The starting design was an antibody Fv set against a helical face of an AsnC/Lrp-family transcription regulator's ligand-binding domain, from the TACK group of archaea. All structures and binding effects described here were computed, not measured, and may be mistaken.

Target sequence: MKAFVEIKIEAGANIERIIQLLRSTEGVKEAFAVTGHTDIIASVEASDLKGIADVVTQKIHAIKGIDNTETMVCVED

Starting design: VH: QVQLQQSGAELMKPGASVKISCKATGYTFTDHFMAWVKQRPGHGLEWIGEIYPKSGSTNYNEKFKGKATFTADTSSNTAYMQLSSLTSEDSAVYYCARGAERNLAMDYWGQGTTLTVSS VL: DIQMTQTTSSLSASLGDRVTISCRASQDIPSALNWYQQKPDGTVKLLIYYASKLASGVPSRFSGSGSGTDYSLTISNLEQEDIATYFCQQNLAITDTFGGGTKLEIK

Co-folded model of the target and the binder:
């Protein structure tokens, strides 16, 4: 199961450090700085929806400098 | 093979400034952050901060803001740390250390530079 | 800031022993923890990253464990070359912090 997570960071936070920590986080496959309404797009993989939620709430949100997130779970064809 | 070669020991007077260099070889300098660490006897290791050479972006420990300034020269693959307004509290061994590609661990360290500040 | 505590500052053990070095964080750091070895000559080497992952070229007698606030480095079958000071480090906060170190002596 795959999801994309939009991540906004706090003012003054170092985006390069947060991306490095996201990329080292279990369950996070990729993380990129982006333009537009959010700061970072990350991809998350887990076996089920509970696994996705656990990565976001227990691991991603633990990172200092993250303001908020929005999770978009992939809809299978 | 990754190697970080730091500049030699420095003996300085209080109030002066010093610039410590860290020359990197054996890897793509711009693909890895460079961290700086202070070690005083009895005080363990203190993280001073890091620089991302590709962008020049820096992240400082609040304790060292105004004391340390990082720069990186991508043409010579060399990172620098300048310490200003030296006091005896700045006497220490200073290490540069390379960040791993995909995490914040420091996988290769320089040999250390001893700074002695005495009146 | 997140404070890292290594309550054991010095430890003595025999060759072949199993030794565990503890590190405690002042708050939850979901496995954002590394272990380093500093030899007496000042040489520093990464041993463990992300609490339990072995760095390249590190012997398998080193292992890391723990979660939340409590983490450990275990060295099995101690060898003479393991004489060193061991530091933990957290990477969760904007500012990294190190534990105070645990000096390991053989005998």
């Amino acid at each position: 199961m795959k999801a994309f997570v939009e991540i906004k960071i706090e003012a003054g936070a170092n985006i390069e450090r947060i991306i490095q920590l996201l990329r080292s986080t279990e369950g996070v496959k990729e993380a990129f700085a982006v333009t537009g309404h959010t700061d970072i797009i990350a991809s998350v993989e887990a076996s089920d929806l509970k696994g996705i939620a656990d990565v976001v709430t227990q691991k991603i949100h633990a990172i200092k400098g993250i303001d908020n997130t929005e999770t978009m779970v992939c809809v299978e064809d | 093979q990754v190697q970080l070669q730091q500049s030699g020991a420095e003996l300085m007077k209080p109030g002066a400034s010093v610039k410590i260099s860290c020359k990197a070889t054996g890897y793509t300098f711009t693909d890895h952050f460079m961290a700086w660490v202070k070690q005083r006897p009895g005080h363990g290791l203190e993280w001073i901060g890091e620089i991302y050479p590709k962008s020049g972006s820096t992240n400082y420990n609040e304790k060292f803001k105004g004391k340390a300034t990082f720069t990186a020269d991508t043409s010579s693959n060399t990172a620098y740390m300048q310490l200003s307004s030296l006091t005896s509290e700045d006497s220490a061994v200073y290490y540069c250390a390379r960040g791993a590609e995909r995490n914040l661990a420091m996988d290769y360290w320089g040999q250390g530079t001893t700074l002695t500040v005495s009146s | 800031d997140i404070q890292m505590t290594q309550t054991t500052s010095s430890l003595s053990a025999s060759l072949g022993d199993r030794v565990t070095i503890s590190c405690r964080a002042s708050q939850d750091i979901p496995s954002a923890l590394n272990w380093y070895q500093q030899k007496p000559d000042g040489t520093v080497k990464l041993l463990i990253y992300y609490a339990s992952k072995l760095a390249s070229g590190v012997p398998s007698r080193f292992s890391g464990s723990g979660s939340g606030t409590d983490y450990s480095l275990t060295i099995s079958n101690l060898e003479q070359e393991d004489i060193a000071t061991y530091f933990c480090q957290q990477n969760l906060a904007i500012t990294d912090t190190f534990g105070g170190g645990t000096k390991l002596e053989i005998k």

Numbering is sequential along each chain; binder residues are marked VH or VL, and all others belong to the target. The target's Arg17 formed salt bridges with VH Glu50 and VL Asp96 and hydrogen bonds with the CDR-L3 backbone. CDR-H2 met Asn14, Glu16 and Arg17, while CDR-H3 lay along the helix from Arg17 to Arg23. CDR-L2 covered Ser24 to Glu26, where VL Lys53 made a salt bridge, and CDR-L1 and CDR-L3 reached Ala62. Each mutant was made from, and compared with, the best design so far, termed the incumbent.

For VH Leu104Gln with VL Pro30His, predicted binding deteriorated sharply. The CDR-H3 leucine had rested against Arg17, Gln20 and Leu21, and the CDR-L1 proline against Ala62. The mutant could not be placed reliably. Both mutations put polar groups at nonpolar contacts, and either may have been responsible.

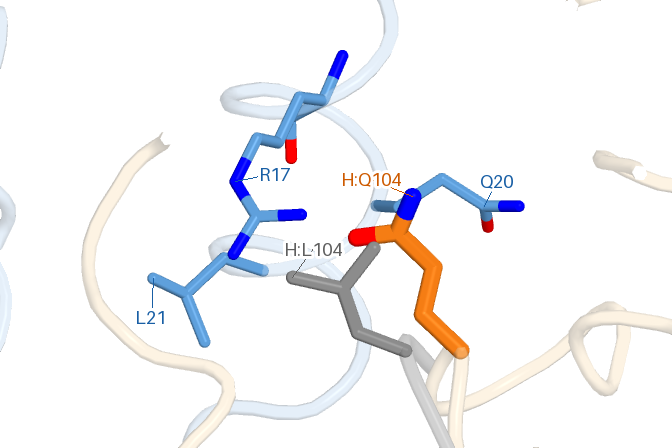
VH Leu104Gln, overlaid on the incumbent's pose near target Arg17, Gln20 and Leu21, with the old side chain gray, the new one orange and target residues blue. The close-ups each come from a single predicted structure, whose polar contacts are dashed; the text counts only contacts that most of the models share.

With VL Pro30Trp and VL Ala93Asp, the predicted hold was neither appreciably tighter nor looser. Despite its size, the tryptophan only grazed Gln58 and Ala62. The aspartate kept the hydrogen bond to Arg17, which was made through the backbone. The VL Lys53 salt bridge to Glu26 and the VL Leu92 contact with Ile63 were lost, and the incumbent stayed.

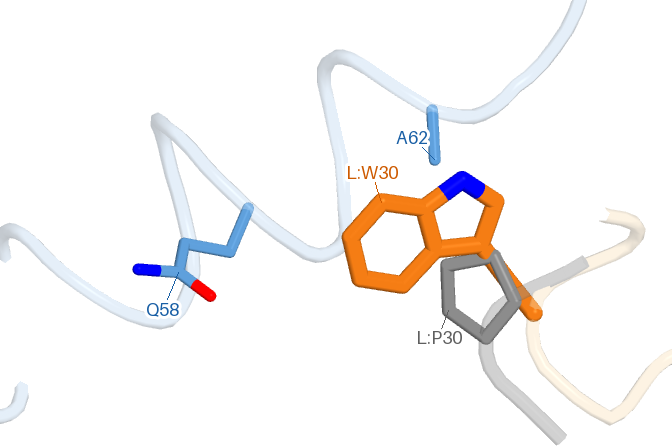
VL Pro30Trp beside target Gln58 and Ala62.

VH Thr58Asp and VL Leu92His were followed by severe impairment of predicted binding. The threonine had hydrogen-bonded to Asn14 through its backbone, and the leucine had lain against Ala62 and Ile63. No dependable binding mode emerged. A polar ring may have suited that nonpolar patch poorly, although the new CDR-H2 charge could also have contributed.

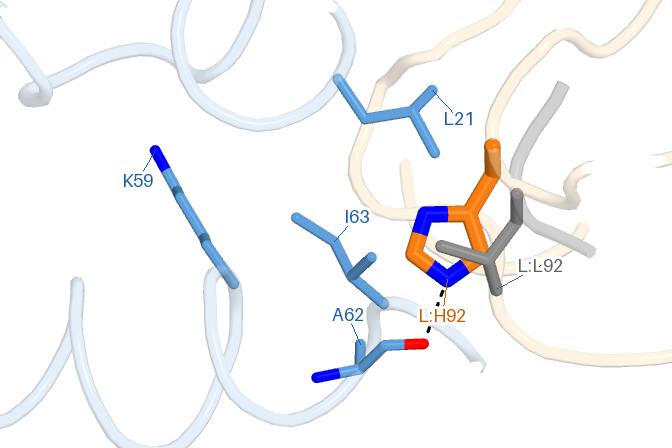
VL Leu92His with target Leu21, Lys59, Ala62 and Ile63.

VL Leu92Tyr alone pushed predicted binding steeply downward. The leucine's fit against Ala62 and Ile63 gave way to an uncertain pose. Together with the histidine result, this suggested that this CDR-L3 position had little room for a rigid ring.

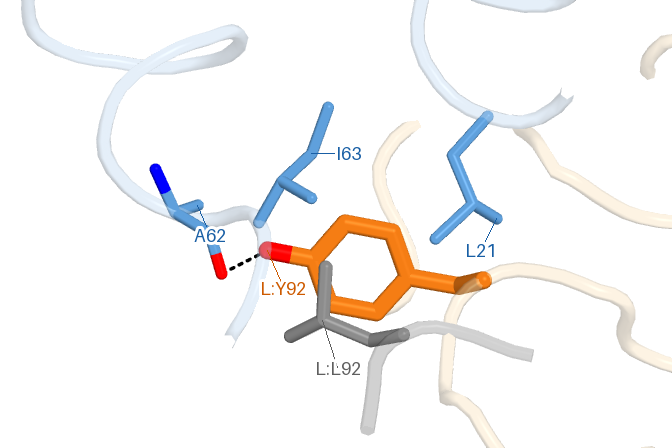
VL Leu92Tyr with target Leu21, Ala62 and Ile63.

VH Arg102Asn with VL Ala93Tyr yielded a binder expected to grip about as firmly as the incumbent. The asparagine removed a positive charge from beside Arg23, lay against that residue and made a main-chain hydrogen bond with Ser24. The tyrosine retained the backbone bond to Arg17 and reached Lys64. These gains may have been offset by loss of the VH Thr58 bond to Asn14, and neither mutation was kept.

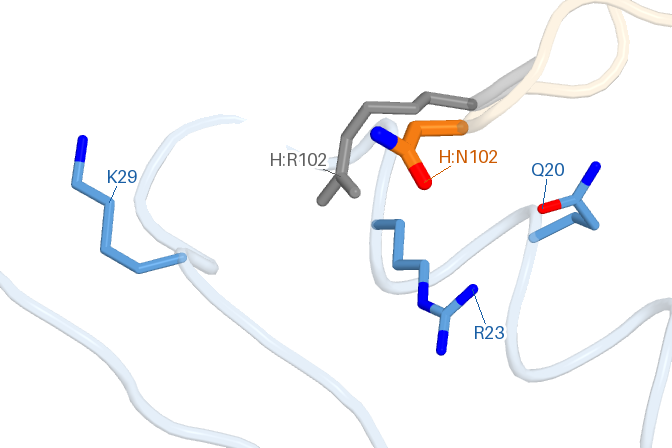
VH Arg102Asn near target Gln20, Arg23 and Lys29.

For VH Phe33Trp, computed binding deteriorated greatly. The CDR-H1 phenylalanine had only brushed Gln20, yet its replacement left the binder without a well-defined position. So slight a contact did not explain the loss; the larger ring may have crowded the neighboring loops.

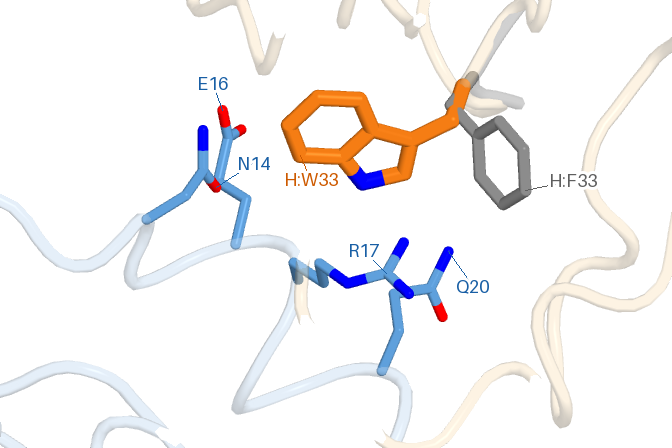
VH Phe33Trp, overlaid on the incumbent's pose near target Asn14, Glu16, Arg17 and Gln20.

With VH Tyr52Asn, Ser57Asn and Arg102Ser, the modelled hold was looser. The tyrosine had covered Glu16 and Arg17, the serine had hydrogen-bonded to Asn14, and the arginine had stood near Arg23. The new pose was too uncertain to assign contacts. Loss of the broad aromatic surface was a plausible cause, but could not be separated from the other mutations.

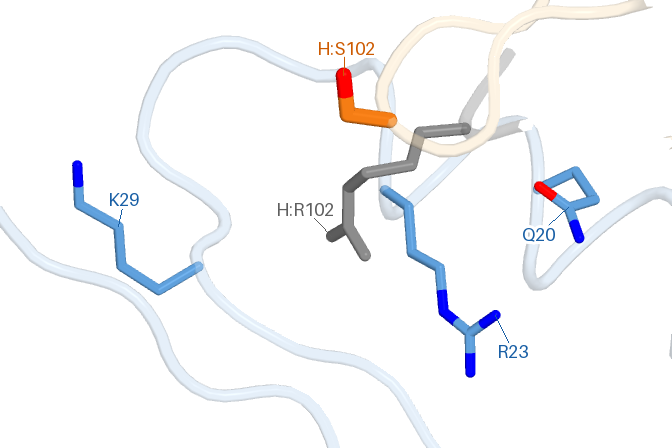
VH Arg102Ser near target Gln20, Arg23 and Lys29.

VH Asn103Ser was followed by enhancement of predicted binding. The CDR-H3 asparagine had made only glancing contact with Gln20 and Ser24, whereas the serine formed a backbone hydrogen bond to Gln20. The shorter side chain probably let the loop settle against the helix. This mutant became the incumbent.

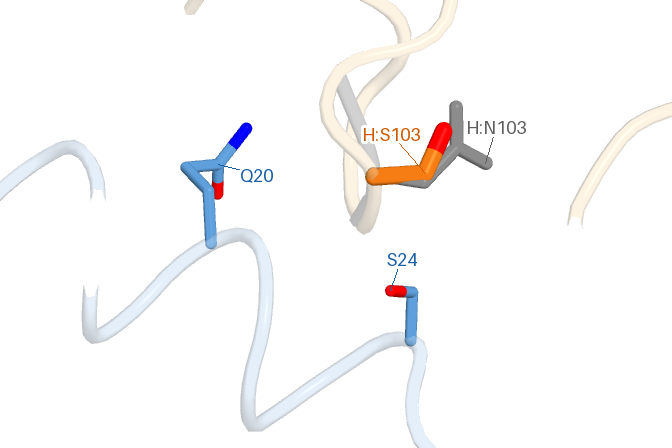
VH Asn103Ser beside target Gln20 and Ser24.

VH Tyr52Lys, Arg102Asn and Leu104Tyr drove predicted binding far downward. In the incumbent, VH Tyr52 lay on Glu16 and Arg17 and hydrogen-bonded to the latter's backbone. VH Arg102, despite the nearby like charge, bonded to the backbone of Arg23, Ser24 and Lys29, and VH Leu104 still met Arg17, Gln20 and Leu21. The mutant had no trustworthy pose. Because the asparagine had been tolerated earlier, suspicion fell more on the lysine near Arg17 and the bulky tyrosine against the helix.

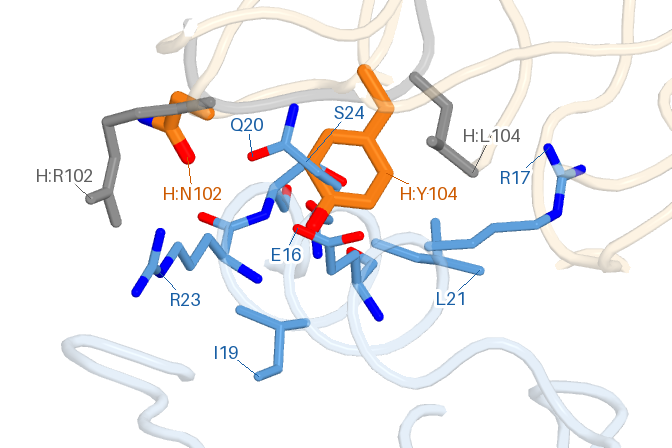
VH Leu104Tyr and Arg102Asn, overlaid on the incumbent's pose near target Arg17, Gln20, Leu21, Arg23 and Ser24.

VH Tyr52Asp with VL Asp96Ala yielded a binder expected to grip much less firmly. The pair removed both the ring over Glu16 and Arg17 and the CDR-L3 salt bridge to Arg17, and the placement became unreliable. The new aspartate, possibly repelled by Glu16, did not appear to make up for the one removed.

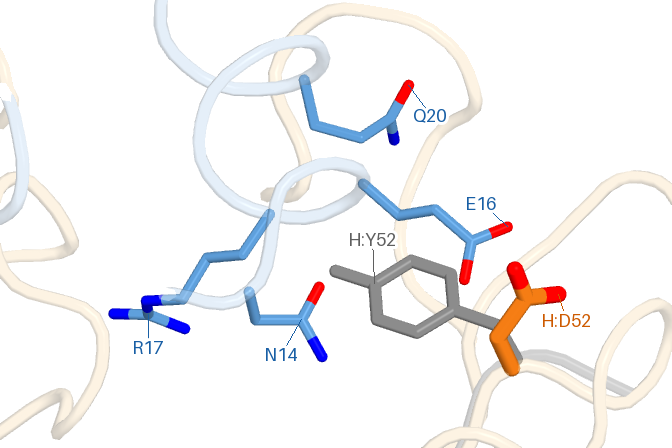
VH Tyr52Asp, overlaid on the incumbent's pose near target Asn14, Glu16, Arg17 and Gln20.

For VL Ala32Phe with VL Ile94Asp, predicted binding improved. The CDR-L1 alanine had scarcely reached Leu21, but the phenylalanine lay against both Leu21 and Ile63. The CDR-L3 isoleucine had skimmed Arg17 and Lys64, whereas the aspartate formed a salt bridge with Lys64. VH Asn59 replaced VH Thr58 in bonding to Asn14, and VL Leu92 lost touch with Ile63. Nonpolar burial and charge pairing could each have helped, and both mutations were carried forward.

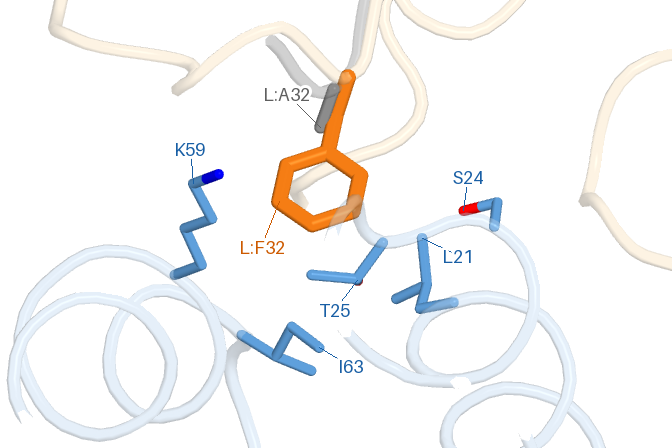
VL Ala32Phe with target Leu21, Ser24, Thr25, Lys59 and Ile63.

With VH Tyr52Phe and VL Phe32Val, the modelled hold was tighter. The phenylalanine covered Glu16 and Arg17 as the tyrosine had, suggesting that the hydroxyl was dispensable. The valine kept Leu21 but no longer reached Ile63. These contacts did not account for the gain. The mutant became the incumbent.

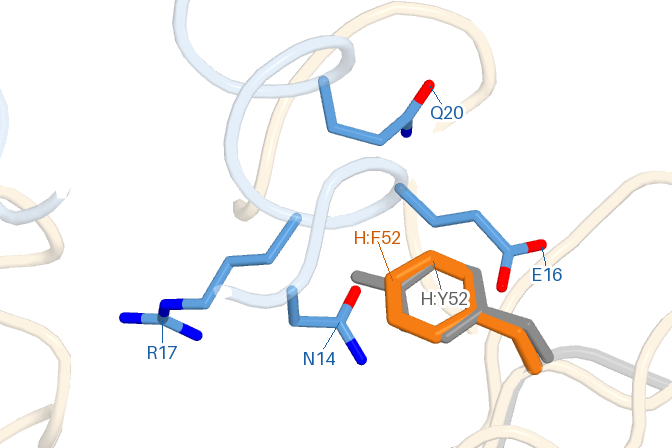
VH Tyr52Phe beside target Asn14, Glu16, Arg17 and Gln20.

VH Phe33Asp and VL Asp94Leu were followed by a large impairment of computed binding. The new aspartate made no stable target contact, while the leucine touched Lys64 as its predecessor had, but without a complementary charge. A backbone bond from VH Ala100 to Gln20 and the VL Val32 contact with Leu21 disappeared. As with the earlier tryptophan, replacing VH Phe33 may have disturbed nearby loops, though the VL mutation could have shared the blame.

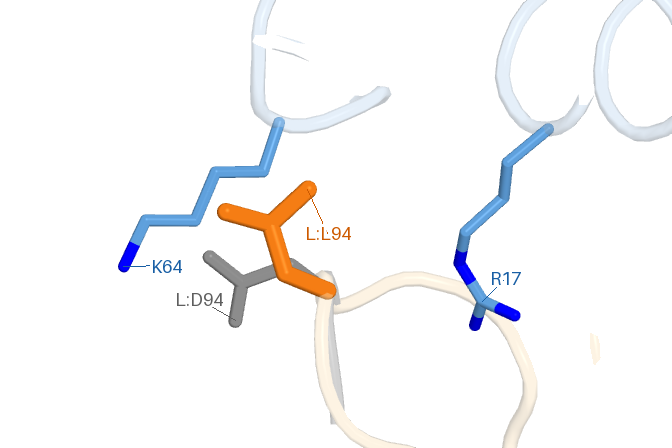
VL Asp94Leu beside target Arg17 and Lys64.

VH Ser55Arg with VL Asn91Phe pushed predicted binding strongly downward. The CDR-H2 serine had hydrogen-bonded to Glu16; the arginine, despite its opposite charge, merely lay against it. The CDR-L3 phenylalanine kept the backbone bond to Arg17 and met Leu21, but VL Val32 lost its own contact there. A hydrogen bond was thus given up, while one nonpolar contact apparently just displaced another.

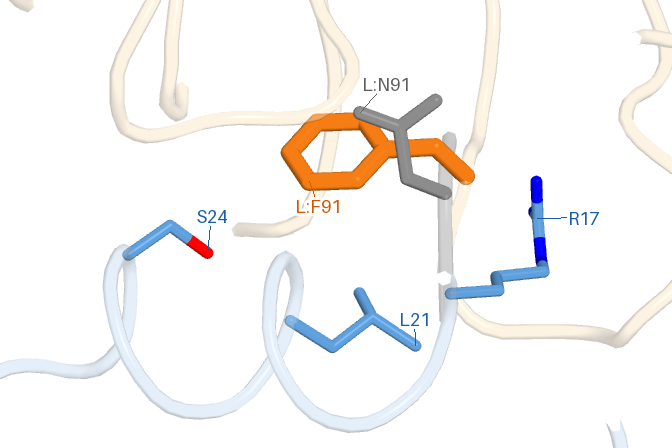
VL Asn91Phe with target Arg17, Leu21 and Ser24.

VH Phe52Tyr, VL Val32Phe and VL Leu92Thr yielded a binder expected to grip more firmly, and it became the incumbent. The tyrosine lay on Glu16 alone, and the phenylalanine again spanned Leu21 and Ile63. The threonine gave up the leucine's contacts with Ala62 and Ile63 and made a backbone bond to Arg17. VH Trp47 and Glu50 closed against Arg17, VH Glu101 bonded to Gln20 through its backbone, and VH Arg102 no longer faced the charge of Arg23, although some CDR-H2 contacts with Asn14 were lost.

Because the first two mutations were reversions, this mutant differed by VL Leu92Thr alone from the earlier incumbent with VL Phe32, which it also outranked. The smaller side chain may have let CDR-L3 close around Arg17.

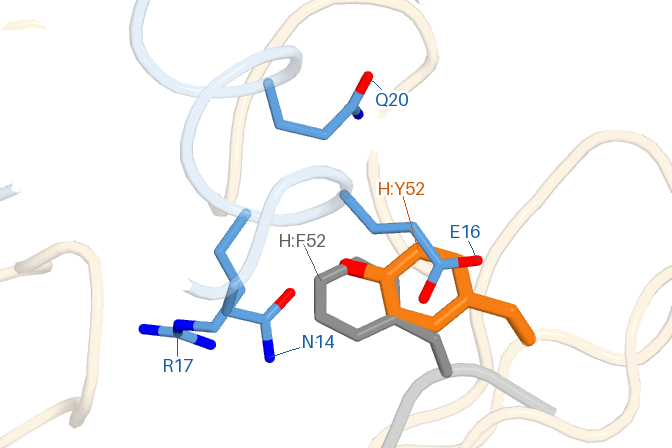
VH Phe52Tyr beside target Asn14, Glu16, Arg17 and Gln20.

For VH Tyr52Leu, Ala100Thr and Ser103Gly, predicted binding deteriorated markedly. The leucine still touched Glu16, and the glycine still bonded to Gln20, now main chain to main chain. However, the threonine lost the alanine's backbone bond to Gln20, and VH Glu101 lost its own. VH Trp47 and Glu50 no longer pressed against Arg17. New contacts from VH Phe33 to Glu16 and Arg17, and from VH Ser57 to Asn14, did not compensate. The branched threonine or flexible glycine may have reshaped CDR-H3, but no mutation was isolated.

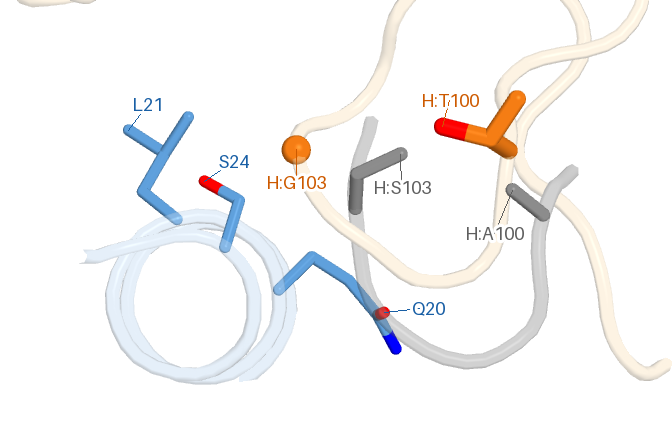
VH Ser103Gly and Ala100Thr near target Gln20, Leu21 and Ser24.

The best design overall therefore carried VH Asn103Ser and VL Ala32Phe, Leu92Thr and Ile94Asp. It was predicted to bind far better than the starting design, with a confidently modelled interface.

Final design: VH: QVQLQQSGAELMKPGASVKISCKATGYTFTDHFMAWVKQRPGHGLEWIGEIYPKSGSTNYNEKFKGKATFTADTSSNTAYMQLSSLTSEDSAVYYCARGAERSLAMDYWGQGTTLTVSS VL: DIQMTQTTSSLSASLGDRVTISCRASQDIPSFLNWYQQKPDGTVKLLIYYASKLASGVPSRFSGSGSGTDYSLTISNLEQEDIATYFCQQNTADTDTFGGGTKLEIK

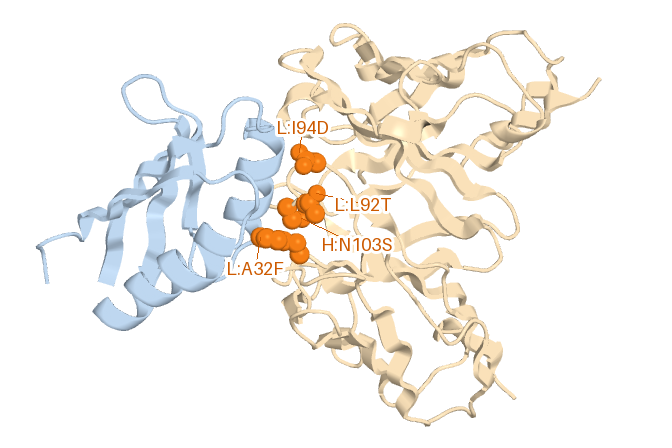
The final complex, with the target pale blue, the binder pale orange and side chains that differ from the start as orange spheres.

Overall, the predictions favored enclosing the target's Arg17 with the acids VH Glu50 and VL Asp96, the framework ring of VH Trp47 and the CDR-L3 backbone. They favored a CDR-H3 backbone bonded to Gln20, with small residues at VH 100 and 103, and VH Arg102 reaching the backbone of Arg23, Val28 and Lys29. Leu21 and Ile63 suited nonpolar cover from VH Leu104 and from phenylalanine or valine at VL 32. Around Asn14 and Glu16, the preferred designs had an aromatic ring at VH 52 and short hydrogen-bonding side chains nearby, while VL Tyr50 and Lys53 served the region around Glu26. Aspartate at VL 94 accompanied a gain, although its salt bridge to Lys64 did not persist.

The predictions most clearly disfavored tyrosine at VL 92, where the small threonine did best, and tryptophan in place of VH Phe33. On weaker evidence from combined mutations, they also disfavored nonaromatic residues at VH 52, polar or bulky replacements for VH Leu104, and removal of the VL Asp96 charge beside Arg17.